Designing a nanobody against an MmcB family DNA repair protein

An aspartate on a beta strand, set among leucines and an isoleucine, marks this site on the target, an MmcB family DNA repair protein from Alphaproteobacteria. All structures and binding outcomes here are computed by a model, not measured.

Target sequence: MALDLSRNLRPEEVAEGLARGVCRLLDAMGYTPLCEAPLGTGRRADVLALRANGRFAIVEIKSGLADFRADQKWPDYLAHCDRFYFAVASSFPLEVLPAETGLIIADRFGADLLREAPLAPMSAGLRRRQAVRFGRIAANRLRFLYGELA

Starting nanobody: QVQLVESGGGLVQAGGSLRLSCAASGRTFSIRRTGWFRQAPGKEREFVAAILSRGGVAYYADSVKGRFTISRDNAKNTVYLQMNSLKPEDTAVYYCAALRSAANAFTEPENPDYWGQGTQVTVSS

In silico complex, binder last:
């Protein structure tokens, strides 16, 4: 059985590269990013990021136009963060993205904040639950990493 | 330090065209965005257009989309604003601005790190 060894990147490989650039930007913005974060709703954020002041950002990475068009449920993320961003490559047609969100241009080496997200504060209850979820996910991933390094 | 020097302003009739230039000098390698703001008398300074070093992405205020084009000549460290179909409402002092930070949006006038002295554009009816 022959494998496709083409140099064309699959959508998931593009998204992984964009996530690396996004995480570097989020760090420069004062966030600690957690990739592929389950939200307890059946949805998973591409990046969930936490600032020292307890505010959360979600970044949803779109590898291409088909990826964006297939996602009809992205507004569900808005209740789960204080600021919401789309992140896309420089080749993405920016005009198709909602004007009401933040916007990040990324590649695998870095990213730039093009449009700041409006601040929409989370409810206090959800903020508390999100902080506990963030910490438990991060701690469990760290335990897994040490088990593999040991 | 970065210095920005604008040129190309002037008087032009409505419907006419004008090209602004912004020459950058100094430690320009860290600049991530260069672009233009404008300020009409009695109004606040407003974003016009910018070009992002990452991928050369150009973006515009809604009021100028389709009429203005921003471009960059990397060899000359110069950014251009081609202004077509000019209207009297485009009359303003146009300022070149540059931003080093990846983490701040260029479109907010408090965010750019460097500013030119400004060049007057006057569009007569």
């Amino acid at each position: 059985m022959a494998l496709d060894l083409s140099r064309n990147l699959r959508p998931e490989e593009v998204a992984e590269g964009l996530a690396r650039g996004v995480c570097r930007l989020l760090d420069a913005m004062g966030y600690t990013p957690l990739c592929e974060a389950p939200l307890g709703t059946g949805r998973r954020a591409d990046v969930l990021a936490l600032r020292a002041n307890g505010r959360f950002a979600i970044v949803e990475i779109k590898s291409g136009l088909a990826d964006f068009r297939a996602d009809q449920k992205w507004p569900d993320y808005l209740a789960h963060c204080d600021r919401f961003y789309f992140a896309v490559a420089s080749s993405f047609p920016l005009e198709v993205l909602p004007a009401e969100t933040g916007l990040i241009i990324a590649d695998r080496f870095g990213a730039d904040l093009l449009r700041e997200a409006p601040l929409a504060p989370m409810s206090a209850g959800l903020r508390r639950r999100q902080a506990v979820r963030f910490g438990r996910i991060a701690a469990n991933r760290l335990r897994f990493l040490y088990g593999e390094l040991a | 330090q970065v210095q920005l020097v604008e040129s190309g302003g002037g008087l032009v009739q409505a419907g006419g065209s004008l090209r602004l230039s912004c020459a950058a000098s100094g430690r320009t390698f860290s600049i991530r965005r260069t672009g233009w703001f404008r300020q009409a008398p009695g109004k606040e300074r407003e974003f016009v257009a910018a070009i992002l070093s990452r991928g050369g992405v150009a973006y515009y205020a809604d009021s100028v989309k389709g009429r203005f084009t921003i471009s960059r000549d990397n060899a000359k460290n110069t950014v251009y604003l081609q202004m077509n179909s000019l209207k009297p409402e485009d009359t303003a002092v146009y300022y070149c601005a540059a931003l080093r930070s990846a983490a701040n949006a260029f479109t907010e006038p408090e965010n750019p790190d460097y500013w030119g002295q400004g060049t007057q554009v006057t569009v007569s009816s």

Numbering runs sequentially along each chain, without an antibody scheme. Replacements are made in the working design, the best binder so far.

What happens when arginine 54 goes to tyrosine and valine 57 to isoleucine? Arg54 lies against target Ile105 and forms salt bridges with Asp107 and Asp112, while Val57 touches target Ser90.

Prediction: Modelled affinity is about unchanged, so the working design stays. The binder shifts, Tyr54 finds no lasting contact, and Ile57 covers part of the arginine's former patch, perhaps compensating.

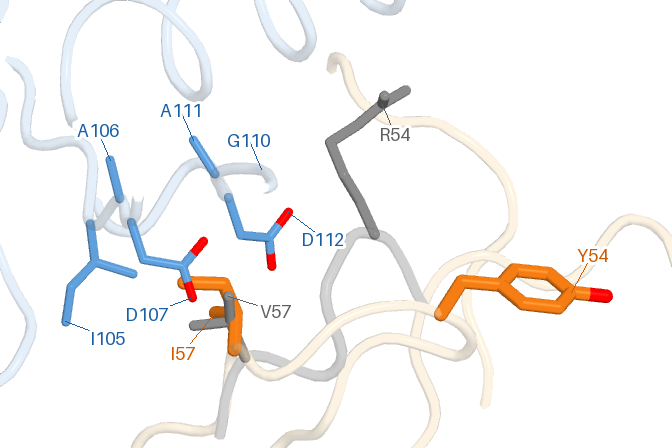
Arginine 54 to tyrosine and valine 57 to isoleucine near target Asp107 and Asp112, with the old binder overlaid on the new pose (old side chains gray, new orange, target blue). These views use one predicted model apiece and draw its polar contacts as dashes; the text goes by what most predictions agree on, which may be fewer bonds.

What about arginine 33 to histidine, leucine 52 to arginine and asparagine 104 to leucine? Arg33 bonds to target Asp112 and the Leu113 backbone, Leu52 contacts target Ile105 and Asp112, and Asn104 grazes target Leu113.

Prediction: The predicted effect is neutral, and nothing is kept. His33 hydrogen-bonds to Asp112 and Arg52 pairs with both target aspartates, possibly offsetting contacts that binder Arg54 loses.

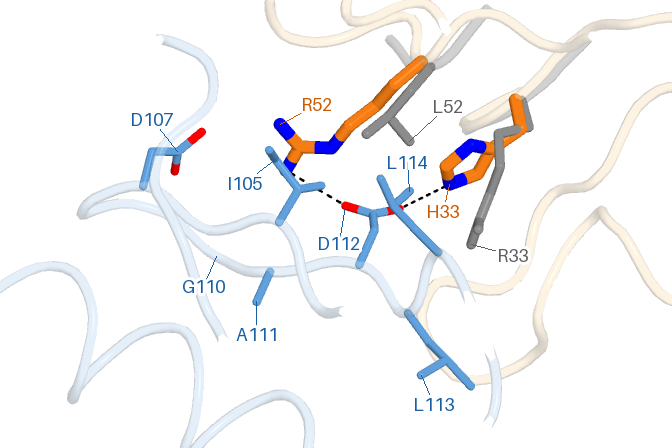
Leucine 52 to arginine and arginine 33 to histidine, with target Asp107 and Asp112.

How do arginine 32 to glycine, arginine 54 to lysine and alanine 102 to proline fare? Both arginines pair with target Asp112, and Ala102 shares a backbone hydrogen bond with target Leu113.

Prediction: Predicted affinity decreases. Pro102 preserves the backbone bond, but Gly32 loses contact and Lys54 only brushes target Asp107. The missing salt bridges are the likely cost.

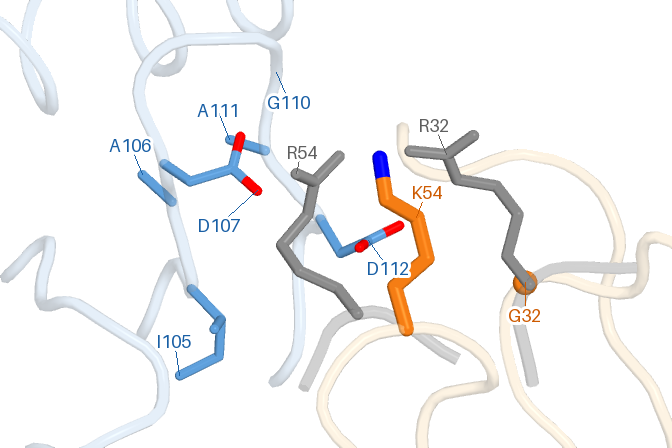
Arginine 54 to lysine and arginine 32 to glycine, beside target Asp107 and Asp112.

What follows from arginine 33 to isoleucine, leucine 52 to asparagine and arginine 54 to leucine? Each original residue contacts target Asp112.

Prediction: This design is a far poorer predicted binder. Ile33 and Asn52 still reach Asp112, and Leu54 covers target Ile105. However, the replaced arginines' salt bridges and binder Ala102's backbone bond disappear, and nonpolar contact probably cannot substitute.

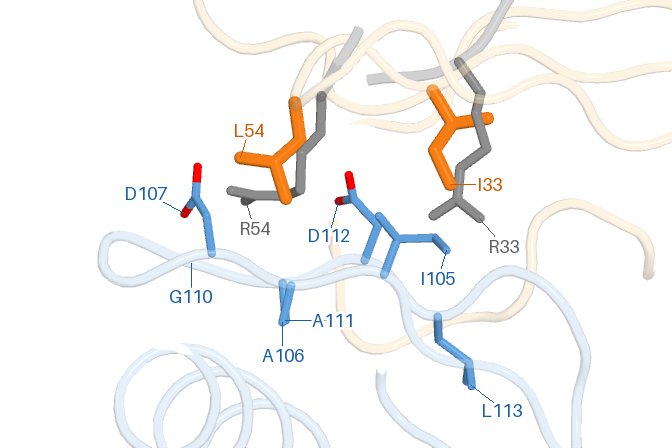
Arginine 54 to leucine and arginine 33 to isoleucine, with target Ile105 and Asp112.

What if tyrosine 59 goes to valine and asparagine 104 to tryptophan? Tyr59 rests on target Leu114, and Asn104 skims target Leu113.

Prediction: The predicted effect is strongly negative. The binder cannot be placed reliably, so contacts cannot show which replacement is responsible.

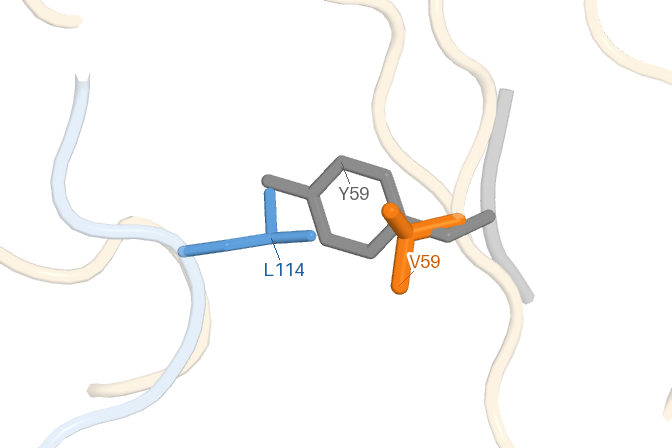
Tyrosine 59 to valine, with target Leu114.

What comes of arginine 54 to serine, alanine 102 to leucine and asparagine 104 to aspartate? Arg54 bridges the target aspartates, Ala102 bonds to target Leu113, and Asn104 just reaches it.

Prediction: Predicted affinity decreases sharply, and no trustworthy pose emerges. Removing positive charge and adding negative charge may suit this acidic patch poorly.

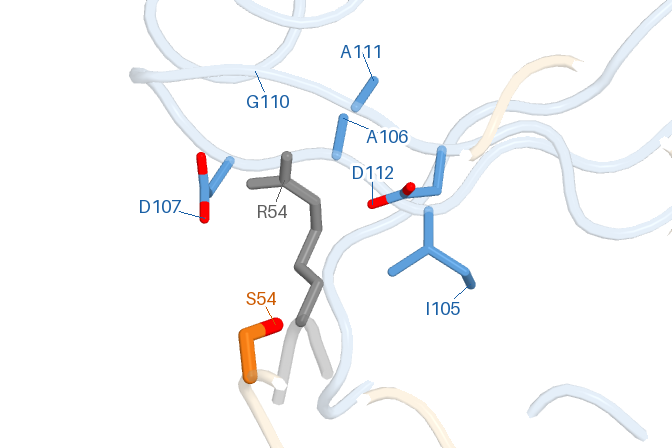
Arginine 54 to serine, overlaid on the earlier pose near target Asp107 and Asp112.

What do threonine 34 to methionine, arginine 100 to glutamate and asparagine 104 to arginine do? Thr34 and Arg100 lack stable target contacts, and Asn104 lightly touches target Leu113.

Prediction: Predicted affinity increases, and all three replacements enter the working design. Met34 and Glu100 stay off the target and Arg104 only grazes Leu113, so contacts do not explain the gain.

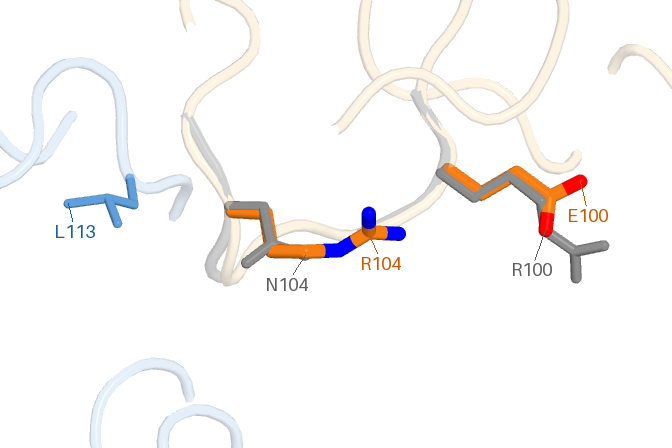
Asparagine 104 to arginine and arginine 100 to glutamate, with target Leu113.

How does this design respond to arginine 32 to tyrosine and arginine 104 to glycine? Arg32 pairs with target Asp112, and Arg104 brushes target Leu113.

Prediction: It becomes a much poorer predicted binder. Tyr32 holds no steady contact, while Gly104 remains marginal. The lost salt bridge probably matters, and glycine may also loosen the CDR3 loop.

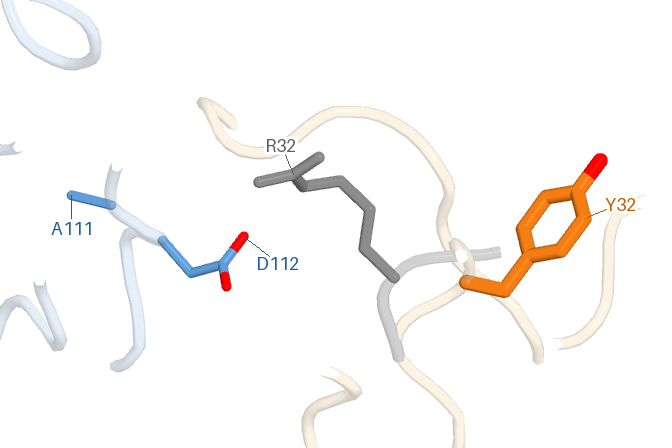
Arginine 32 to tyrosine, beside target Ala111 and Asp112.

And arginine 32 to tyrosine with arginine 54 to isoleucine? Both arginines engage target Asp112, and Arg54 also reaches target Asp107.

Prediction: The predicted effect is negative. Tyr32 again sits idle, while Ile54 meets target Ala111 and Asp112. New hydrogen bonds to Asp112 apparently fail to replace the charge pairing.

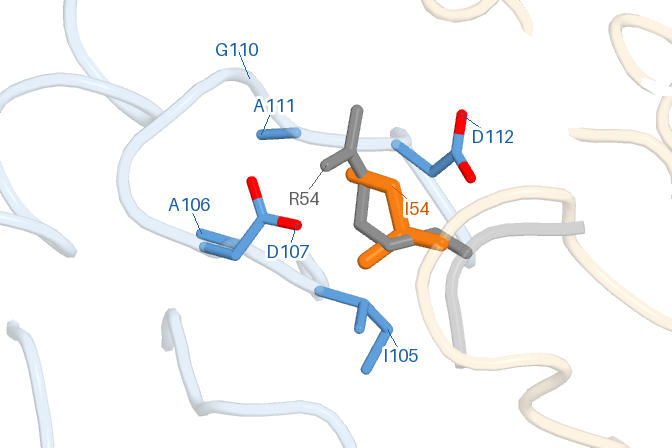
Arginine 54 to isoleucine, with target Asp107, Ala111 and Asp112.

What results from phenylalanine 29 to serine and arginine 33 to alanine? Phe29 has no persistent target contact, while Arg33 bonds to target Asp112 and the Leu113 backbone.

Prediction: This is a better predicted binder and becomes the working design. Neither new residue holds the target, but binder Val57, Tyr59 and Ala105 gain contacts with target Ile105, Arg115 and Glu116, respectively. Smaller side chains may let the loops settle, though neither replacement can be credited alone.

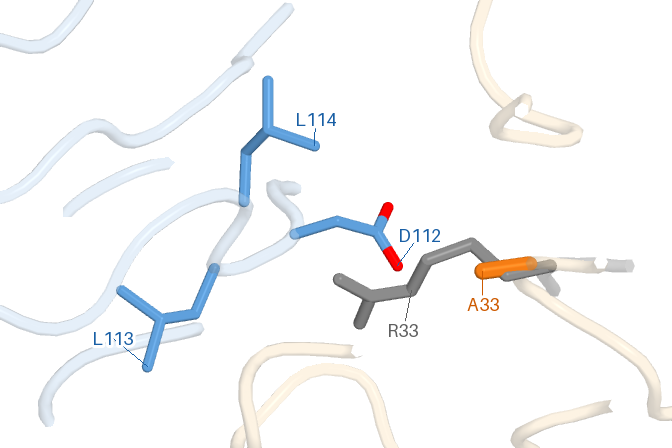
Arginine 33 to alanine, near target Asp112, Leu113 and Leu114.

What about leucine 52 to arginine with alanine 105 to valine? Leu52 now lies against target Ile105 and Leu114, and Ala105 against target Leu113, Arg115 and Glu116.

Prediction: Predicted affinity decreases greatly. Arg52 adds a salt bridge to target Asp112 and Val105 keeps its neighbors, while binder Tyr59 loses its bond to Arg115. Arg52 was tolerated in an earlier combination, so crowding by valine or the changed surroundings may be responsible.

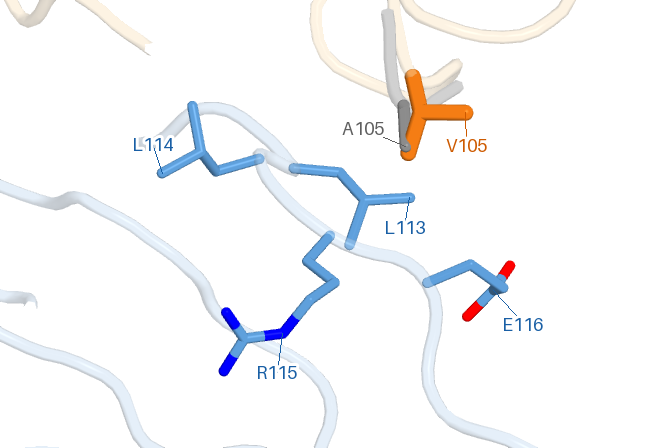
Alanine 105 to valine, with target Leu113, Arg115 and Glu116.

How do arginine 54 to isoleucine and glycine 55 to alanine compare? Arg54 holds both target aspartates and the Gly110 backbone, and Gly55 skims target Ser90.

Prediction: The design is a poorer predicted binder. Ile54 touches target Ile105 and Asp107, and Ala55 still only skims Ser90. Isoleucine's inability to pair with charges is the likely reason.

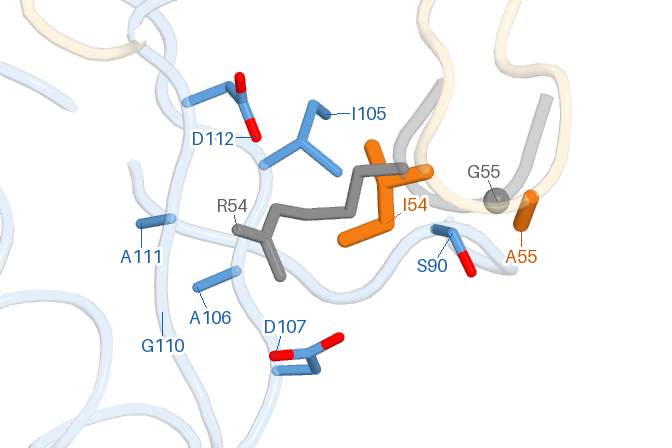
Arginine 54 to isoleucine and glycine 55 to alanine, near target Ser90 and Asp107.

What if leucine 52 goes to methionine and glycine 55 to threonine? Leu52 spans target Ile105 and Leu114, and Gly55 just reaches target Ser90.

Prediction: Here the predicted effect is negative. Met52 retains only Leu114, and Thr55 presses on Ser90. Binder Arg54 loses some packing and its bond to target Gly110, suggesting a displaced CDR2 loop.

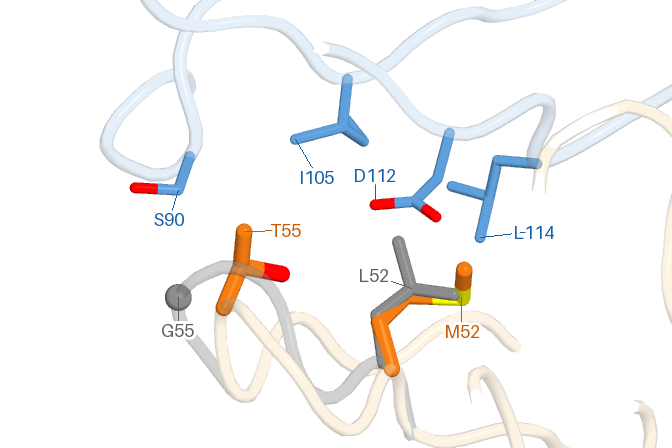
Leucine 52 to methionine and glycine 55 to threonine, with target Ser90, Ile105 and Leu114.

What follows from arginine 104 to lysine and threonine 107 to lysine? Arg104 grazes target Leu113, and Thr107 brushes target Leu114 and Arg115.

Prediction: Computed affinity holds about level, and the working design stands. Both lysines stay peripheral, which may explain the tolerance, although some CDR2 contacts lapse.

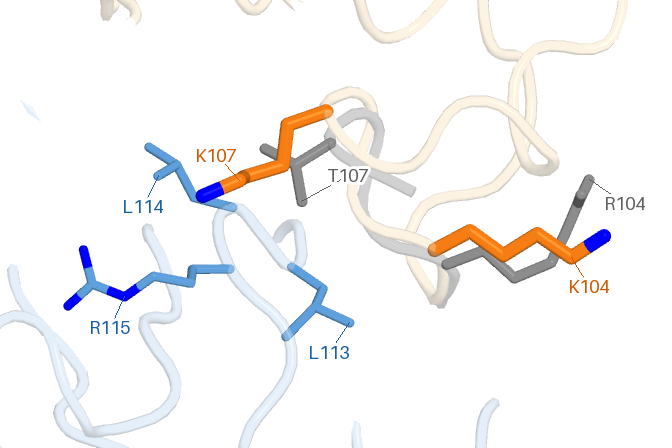
Threonine 107 to lysine and arginine 104 to lysine, beside target Leu113 and Arg115.

What do alanine 58 to tryptophan and alanine 105 to glutamine do? Ala58 hardly reaches target Leu94, while Ala105 nestles against target Leu113, Arg115 and Glu116.

Prediction: Predicted affinity decreases. Trp58 finds no stable partner, and Gln105 hydrogen-bonds to the Glu116 backbone but leaves its other neighbors. Binder Val57 and Tyr59 also lose contacts, so the added bulk may fit poorly.

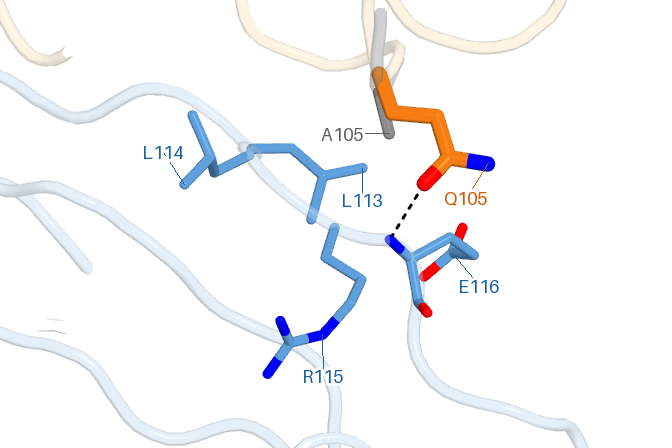
Alanine 105 to glutamine, with target Leu113, Arg115 and Glu116.

The best design overall carries phenylalanine 29 to serine, arginine 33 to alanine, threonine 34 to methionine, arginine 100 to glutamate and asparagine 104 to arginine. It is a far better predicted binder than the start, with a confidently modelled interface.

Final sequence: QVQLVESGGGLVQAGGSLRLSCAASGRTSSIRAMGWFRQAPGKEREFVAAILSRGGVAYYADSVKGRFTISRDNAKNTVYLQMNSLKPEDTAVYYCAALESAARAFTEPENPDYWGQGTQVTVSS

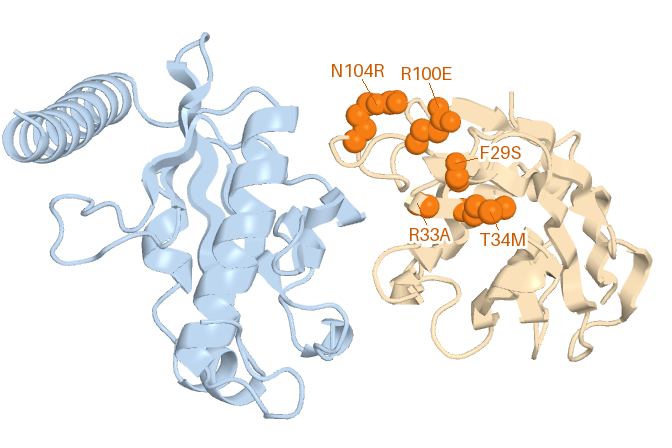
The whole final complex, with the target pale blue, the binder pale orange and side chains that differ from the start as orange spheres.

What does this target want from a binder? Replacements always came in groups, so lessons about single positions are inferences. The predictions favor arginine at binder positions 32 and 54, both pairing with target Asp112 and the latter also with Asp107. Beside them, they favor nonpolar Leu52 and Val57 over target Ile105, and aromatic Tyr59 resting on target Leu114 while hydrogen-bonding to Arg115. In CDR3 they favor small residues: Ala102 bonds backbone to backbone with target Leu113, Ala103 meets target Ala28 and Met29, and Ala105 fits against target Arg115 and Glu116.

The predictions disfavor removing Arg32, losing Arg54 without compensating contacts, shrinking Tyr59, or enlarging Gly55 or Ala105. Nor do they reward every salt bridge to Asp112, since the best design does without Arg33.